The target is ubiquitin-related modifier 1 homolog from Aculeata: MSIESSSVPVIIEFGGGAELLFDKKKKHSVDLPGNEWTIQKLLFWIKDNLLKERPELFMQGDTVRPGILVLVNDTDWELLGESNYNINSGDTILFISTLHGG

The starting nanobody is: QVQLVESGGGLVQPGGSLRLSCAASGFSISDYPVGWYRQAPGKQRELVARFILGPRISYADSVKGRFTISGDNAKNTVYLQMNSLKPEDTAVYYCNAILLPHDLDYPPEYYWGQGTQVTVSS

Co-folded model of the target and the binder:
């Protein structure tokens, strides 16, 4: 029996133009390996696994670029602890921006 | 210049209905998240209903099934239809818009109306 059997299924969505950084793919259903995922850890996972452009077009330091709106289950992440939010199984994380190519 | 003007508040008995209007100018309501927040005396402002992106809508759990948000792009106006009103719905209702910047080095800009009072009492 495998000791690493846990994963956190989530839906990652991009809109408003943010999807341009991800080959125009708006919705990504993924199983995050292991456990104890924060949005900060998710941002680095997205950078390493989904992002098709230079990281600075999506991230600034260890968080999203200032102009990107982040919603967790349609709630502003600002109300949930921002990058420190602990992701739950079944969560939908939506990134919205007005990117104009690039 | 961005402006949001609410109307339609008033006094209503429990079980009654009201329709709030938010007339927007300076941007198109179809381009950005637009919605309604409310604030009861002594409480924090809370989300009631919001258009997030395109047809995607979010409602607070406490209003689901009773409140409906809608928009009229030709009038650049967002509505909140409030049915089956309860005393706990008493609050000042604020229209809100979140304008996403073209230069992502700047944060989103939050705009608020002046608010419209809704009072549910017998």
């Amino acid at each position: 029996m495998s000791i690493e059997s846990s994963s956190v299924p989530v839906i990652i969505e991009f809109g408003g133009g943010a999807e341009l950084l991800f080959d125009k793919k708006k919705k990504h259903s993924v199983d995050l390996p292991g456990n104890e995922w924060t949005i900060q850890k998710l941002l680095f996972w997205i950078k390493d696994n989904l992002l098709k452009e230079r990281p600075e077009l999506f991230m600034q330091g260890d968080t999203v670029r200032p102009g990107i709106l982040v919603l967790v289950n349609d709630t502003d992440w600002e109300l949930l602890g921002e990058s420190n939010y602990n992701i739950n199984s079944g969560d939908t994380i939506l990134f919205i921006s007005t990117l104009h190519g690039g | 210049q961005v402006q949001l003007v609410e109307s339609g508040g008033g006094l209503v008995q429990p079980g009654g209905s009201l329709r709030l209007s938010c007339a927007a100018s300076g941007f198109s309501i179809s381009d950005y998240p637009v919605g309604w927040y409310r604030q009861a005396p002594g409480k924090q402002r809370e989300l009631v209903a919001r258009f997030i992106l395109g047809p995607r809508i979010s409602y607070a759990d406490s209003v689901k099934g009773r409140f409906t948000i809608s928009g009229d792009n030709a009038k650049n106006t967002v509505y909140l239809q409030m049915n089956s009103l309860k005393p706990e719905d008493t609050a000042v209702y604020y229209c809100n818009a979140i304008l996403l910047p073209h230069d992502l080095d700047y944060p989103p800009e939050y705009y608020w109306g002046q608010g419209t009072q809704v009072t549910v009492s017998s």

The site centers on strands carrying the target's hydrophobic L69, L71, L94 and I96. Around them lie R65, P66 and G67 in a loop, the acidic E13, D74, D76 and E78, and the tail around T98. The nanobody reaches this surface mainly through CDR2 and CDR3.

Every structure and every effect on binding here is computed, from a model's judgment of the predicted interface, and none is measured. Numbering runs sequentially along each chain, without an antibody scheme. All swaps are in the nanobody, and each mutant is compared with the template, the best design so far.

We begin with L100F/H102N in CDR3. L100 rests against the target's L69, I96, S97 and T98, while H102 only grazes T98. The mutant is strongly disfavored by the calculation, which cannot place it reliably. A phenyl ring may crowd the leucine's space, although the effect of H102N cannot be separated out.

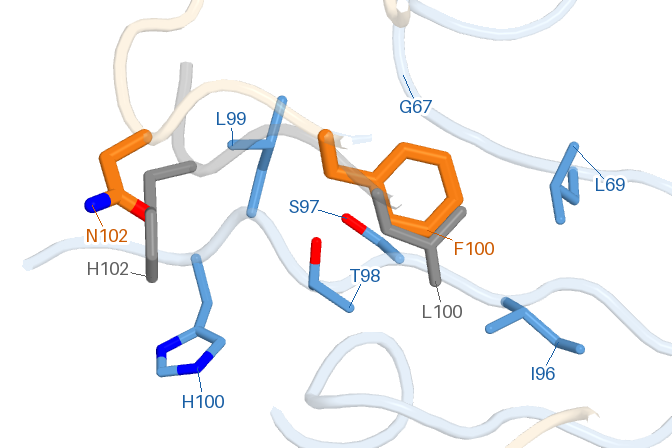
L100F/H102N near target L69, I96 and T98, with old side chains gray, new ones orange and target residues blue. These views use one predicted model apiece and draw its polar contacts as dashes; some don't hold up in repeat predictions, and the text doesn't count them.

L100I/D105N changes the same leucine along with D105, which forms a salt bridge with target R65. It scores far below the template, and no dependable pose emerges. Isoleucine branches closer to the backbone than leucine and may fit poorly, while asparagine gives up the charge.

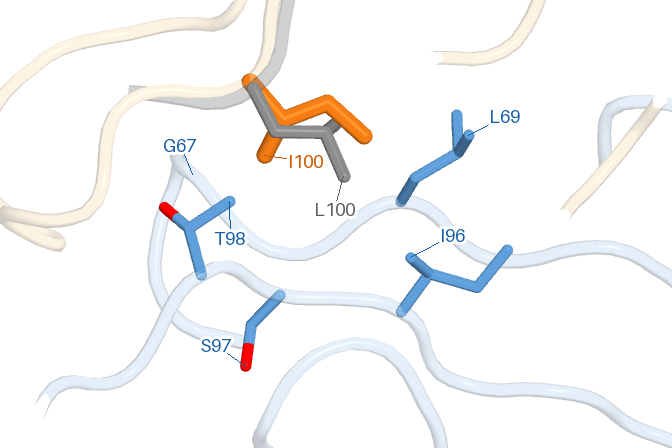
L100I, overlaid on the template's pose, with target L69, I96 and T98.

D105N/Y106R pairs that asparagine with a swap at Y106, whose backbone hydrogen-bonds to the backbone of target G67. This mutant ranks worse. N105 finds no lasting partner, R106 merely brushes target P66, and the neighboring P101 and L104 lose some packing, suggesting that the loop sits less snugly.

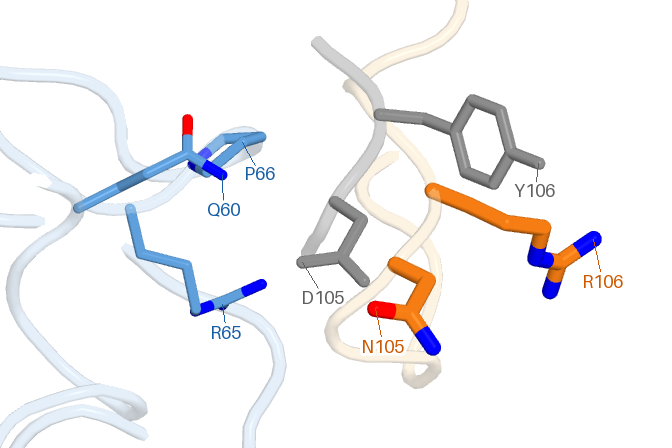
D105N/Y106R beside target R65 and P66.

Y32H/L53Y moves to CDR1 and CDR2, where Y32 skims target T98 and L53 lies against target G15. The calculation strongly disfavors the pair and leaves the pose uncertain. Packing against glycine means lying close to the target's backbone, which may leave little room for tyrosine.

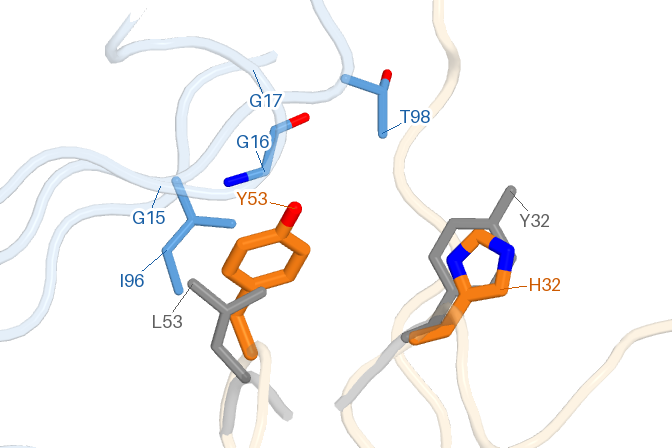
Y32H/L53Y, overlaid on the template's pose, with target G15 and T98.

In P101V/L104F, both old residues make backbone hydrogen bonds, P101 to target T98 and L104 to target G67. Both also pack against G67, and L104 reaches the target's R65, S97 and L99. The result ranks far worse, without a trustworthy pose. Losing proline's rigidity or adding a bulky ring could each distort this closely fitted loop.

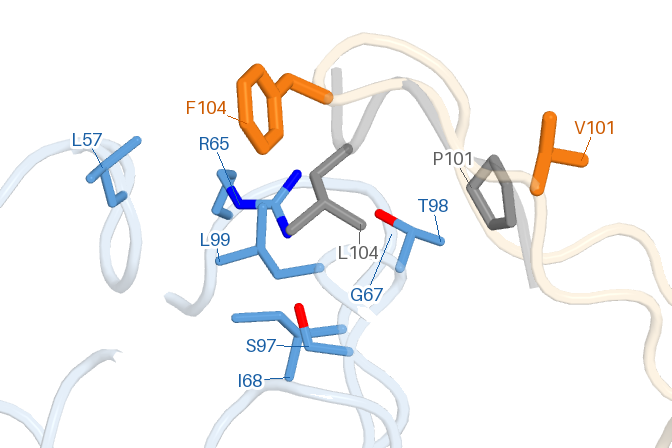
P101V/L104F among target R65, G67, S97 and T98.

P107G/Y110D alters two light contacts: P107 with the target's P66 and G67, and Y110 with its L69 and E78. It scores far below the template and cannot be placed with confidence. Glycine may loosen CDR3, and aspartate would bring negative charge toward an already acidic patch.

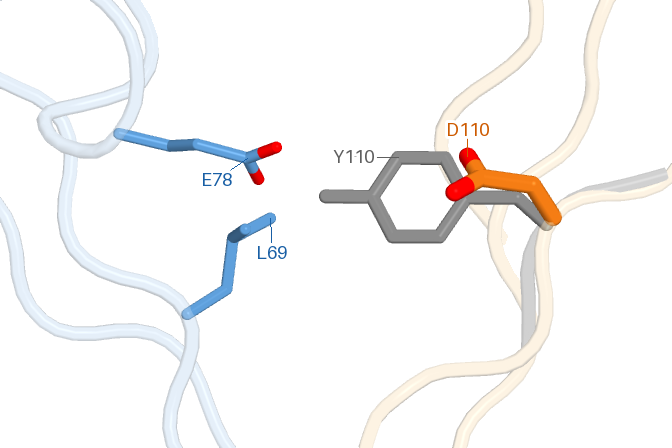
Y110D, overlaid on the template's pose, with target L69 and E78.

P33Y/P107M replaces two prolines, P33 at the fringe of target L69 and P107 beside target P66 and G67. The mutant is heavily disfavored, with no settled pose. Such faint contacts do not explain the drop; added bulk or altered loop shape might.

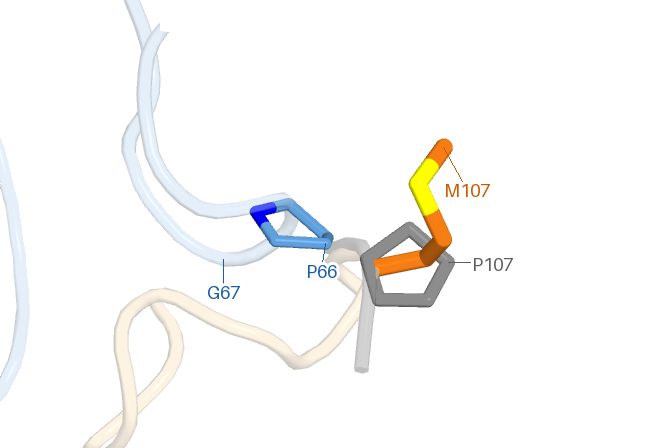
P107M, overlaid on the template's pose, with target P66 and G67.

R56Y/D105F puts aromatic rings in place of two charges. R56 forms salt bridges with the target's E13 and D74, and D105 with its R65. This ranks far worse, and the pose is again unreliable. Removing charge pairs from both CDR2 and CDR3 plausibly costs too much at once.

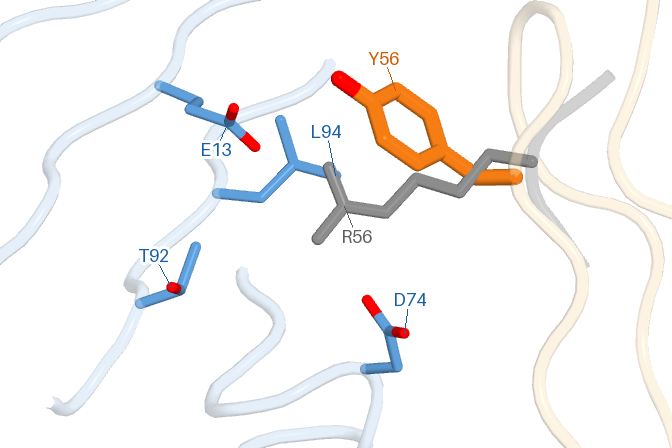
R56Y, overlaid on the template's pose, with target E13 and D74.

L104N/Y110R changes the leucine lying among the target's R65, G67, S97 and L99, and the tyrosine grazing its L69 and E78. The mutant scores far above the template and takes its place. N104 keeps the backbone bond to G67 and adds a hydrogen bond to S97. R110 forms salt bridges with target D76 and E78, while the nanobody's R50 gives up its own bridge to D76. Both swaps appear to match polar side chains to polar surroundings, though their shares of the gain are unknown.

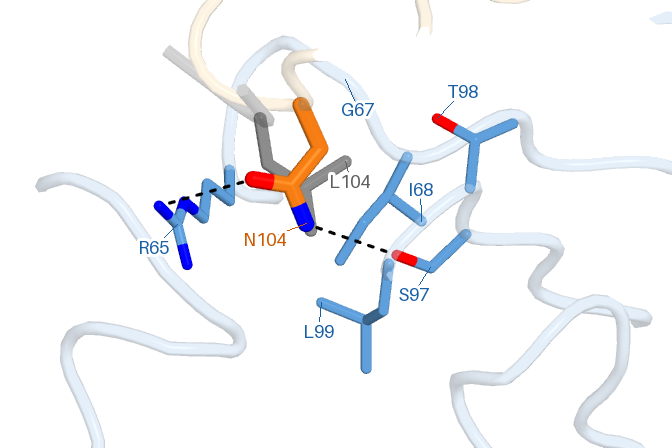
L104N beside target R65, G67 and S97.

On this new template, I52L/L100M makes two conservative changes. I52 contacts target D74, and L100 contacts target L69 and T98. The ranking is essentially unchanged, so the template stays. L52 leans onto target L71, and M100 keeps the leucine's partners while reaching target I96. Flexible, hydrophobic methionine seems an adequate substitute here.

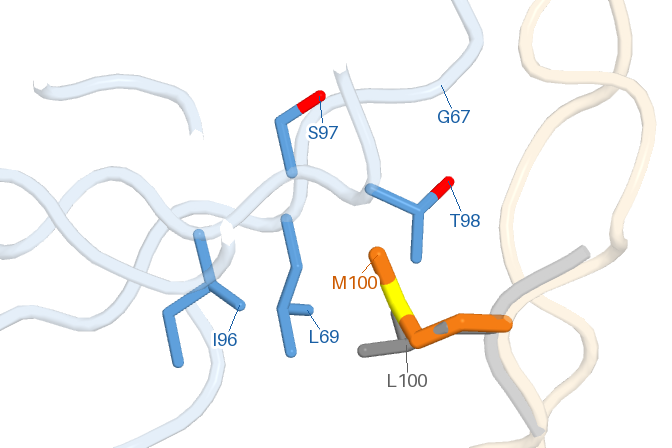
L100M with target L69, I96 and T98.

I98V/N104S shortens two side chains. I98 packs against the target's L69 and D76, and N104 engages its R65, G67 and S97. The calculation disfavors this mutant. V98 retains only L69, and S104 only the backbone bond to G67, so the shorter residues probably fall short of their other partners.

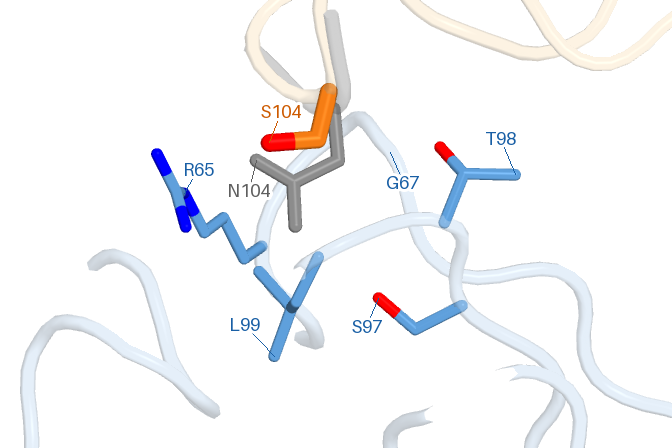
N104S with target R65, G67 and S97.

P33L/P55L replaces P33, which just reaches target L69, and P55, which has no persistent target contact. It ranks better and becomes the template. L33 now packs against L69 and L55 against target L94. The nanobody's I52 gains target L71, although its L53 leaves G15. Fuller coverage of the hydrophobic strands is the likely benefit.

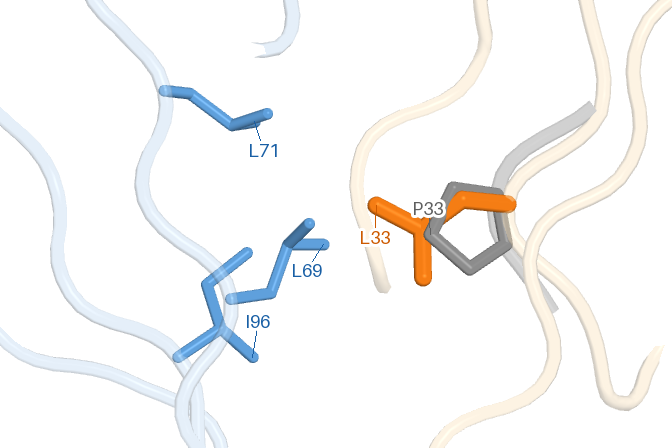
P33L facing target L69, L71 and I96.

L100E/D105G removes the leucine on target L69 and the aspartate paired with target R65. The mutant scores below the template. E100 makes no stable contact, and G105 only skims target P66. The nanobody's D103 takes over the bridge to R65, but N104 loses its hold on R65, G67 and S97. A carboxylate is probably a poor match for the nonpolar surface around L69.

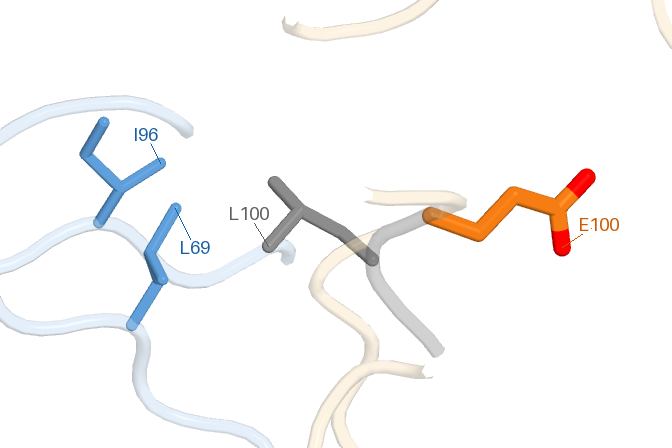
L100E near target L69 and I96.

L99I/R110Y changes the nanobody's L99, which makes no regular target contact, and R110, which bridges to target D76 and E78. It ranks far worse. I99 still has no partner, and Y110 offers only a hydrogen bond to D76. The nanobody's R50 regains D76, but framework residues Y37 and L47 lose contacts. Since restoring tyrosine undoes part of an earlier gain, R110 looks important, with the caveat that L99I comes along too.

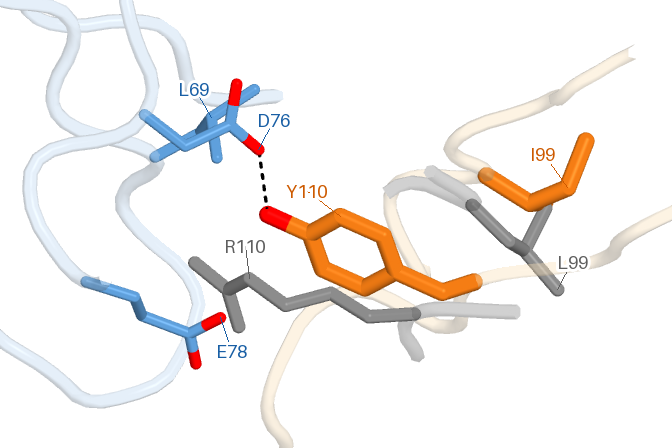
L99I/R110Y with target L69, D76 and E78.

L100R/D105M again alters the residues facing target L69 and R65, respectively. It is disfavored by the calculation. R100 lies against target T98 instead of L69, M105 brushes target P66, and N104 loses R65 and S97. Positive charge seems no better than negative at covering L69.

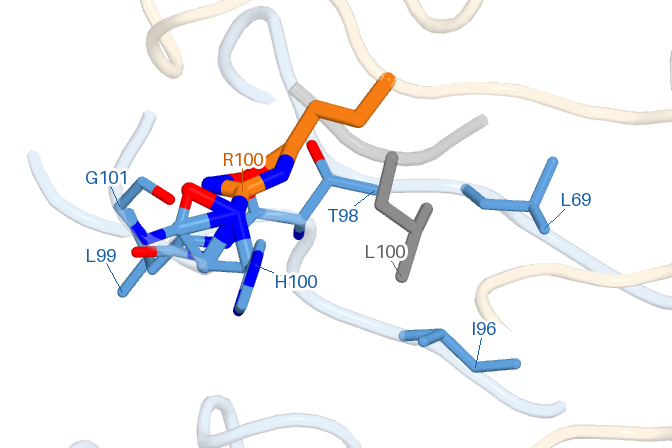
L100R with target L69, I96 and T98.

I52F/L100N changes I52, which packs against target L71 and D74, together with the leucine on target L69. This one scores far below the template. F52 touches L71 and target L94, while N100 leaves L69 to hydrogen-bond with target T98. Another polar residue has thus abandoned the hydrophobic patch, though the larger ring at 52 may also disturb the fit.

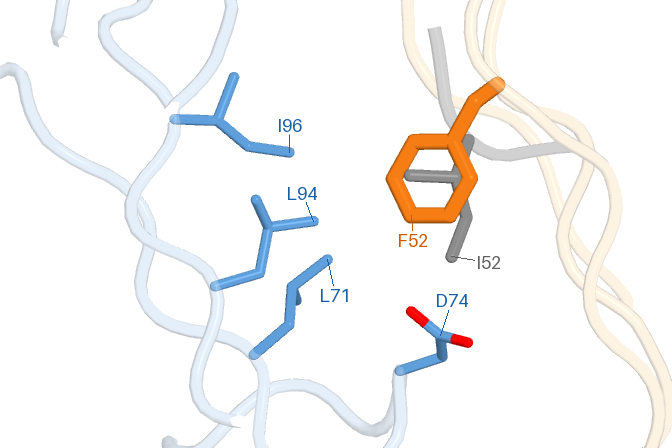
I52F among target L71, D74 and L94.

R50K/D105Y changes R50, now only in glancing contact with target D74, and D105, still paired with target R65. The mutant ranks about level, and the template is kept. K50 hydrogen-bonds to the backbone of D74, while Y105 only grazes target P66. The R65 bridge therefore appears dispensable in this setting, unless lysine makes up for it, so its loss alone may not explain the earlier drops.

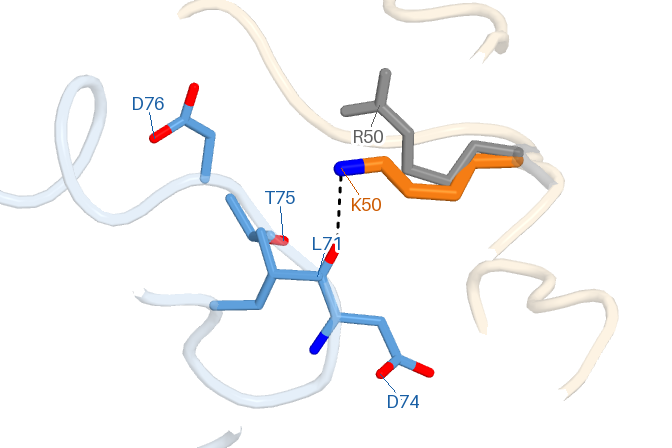
R50K beside target D74 and D76.

R50F/L55I replaces that same lightly engaged arginine and the leucine on target L94. The calculation favors this mutant, making it the new template. F50 has no consistent target contact, whereas I55 packs against the target's G15, L94 and I96, as the nanobody's L53 lets go of I96. Isoleucine's shape may suit this surface better, but an indirect contribution from F50 cannot be excluded.

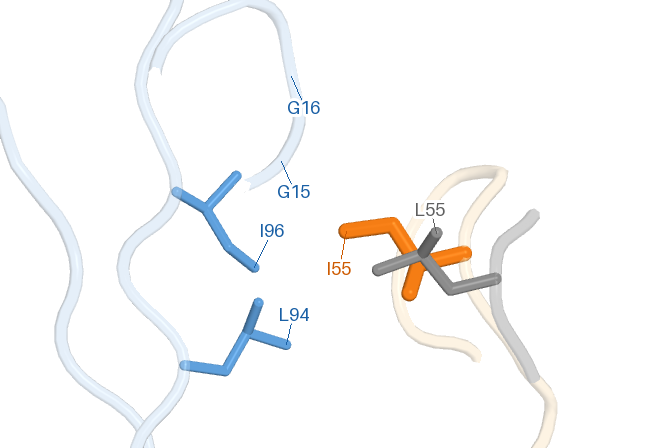
L55I with target G15, L94 and I96.

That mutant is the best design overall. It carries P33L/R50F/P55I/L104N/Y110R, ranks far better than the start and has a confidently predicted interface. Its sequence is: QVQLVESGGGLVQPGGSLRLSCAASGFSISDYLVGWYRQAPGKQRELVAFFILGIRISYADSVKGRFTISGDNAKNTVYLQMNSLKPEDTAVYYCNAILLPHDNDYPPERYWGQGTQVTVSS

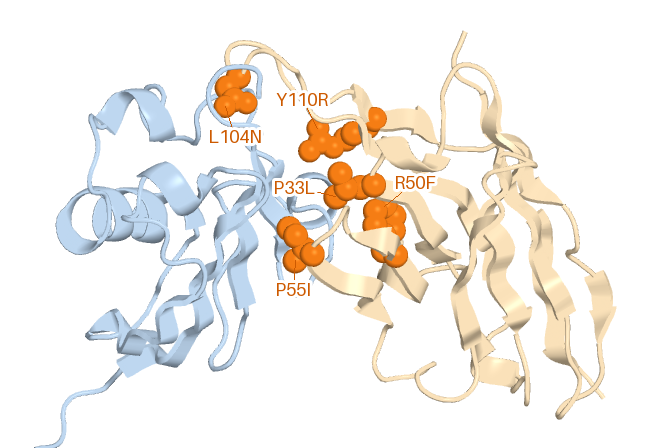
The final complex, with the target pale blue, the nanobody pale orange and side chains that differ from the start as orange spheres.

The predictions favor a binder that covers this target's hydrophobic strands with aliphatic side chains. The nanobody's L33, I98 and L100 gather on target L69, with methionine apparently tolerated at 100, while I52 covers target L71 and I55 spans target G15, L94 and I96.

Around that core, they favor arginines facing the acidic residues: R56 for the target's E13 and D74, and R110 for its D76 and E78. They also favor a CDR3 that keeps backbone hydrogen bonds from P101 to target T98 and from N104 and Y106 to target G67, with asparagine's polar side chain beside target R65. D105 pairs with R65 but seems more negotiable. In the framework, Y37 and W112 rest on target L79, and L47 on target D74.

The calculations argue against charged or polar residues at nanobody position 100, losing the arginine at 56 or 110, and shortening 98 and 104 together. Mutants with new aromatic rings at 33, 52, 53, 100 or 104, or without P101 or P107, are also disfavored. Because every swap comes paired with another, these preferences are inferences about predicted binding.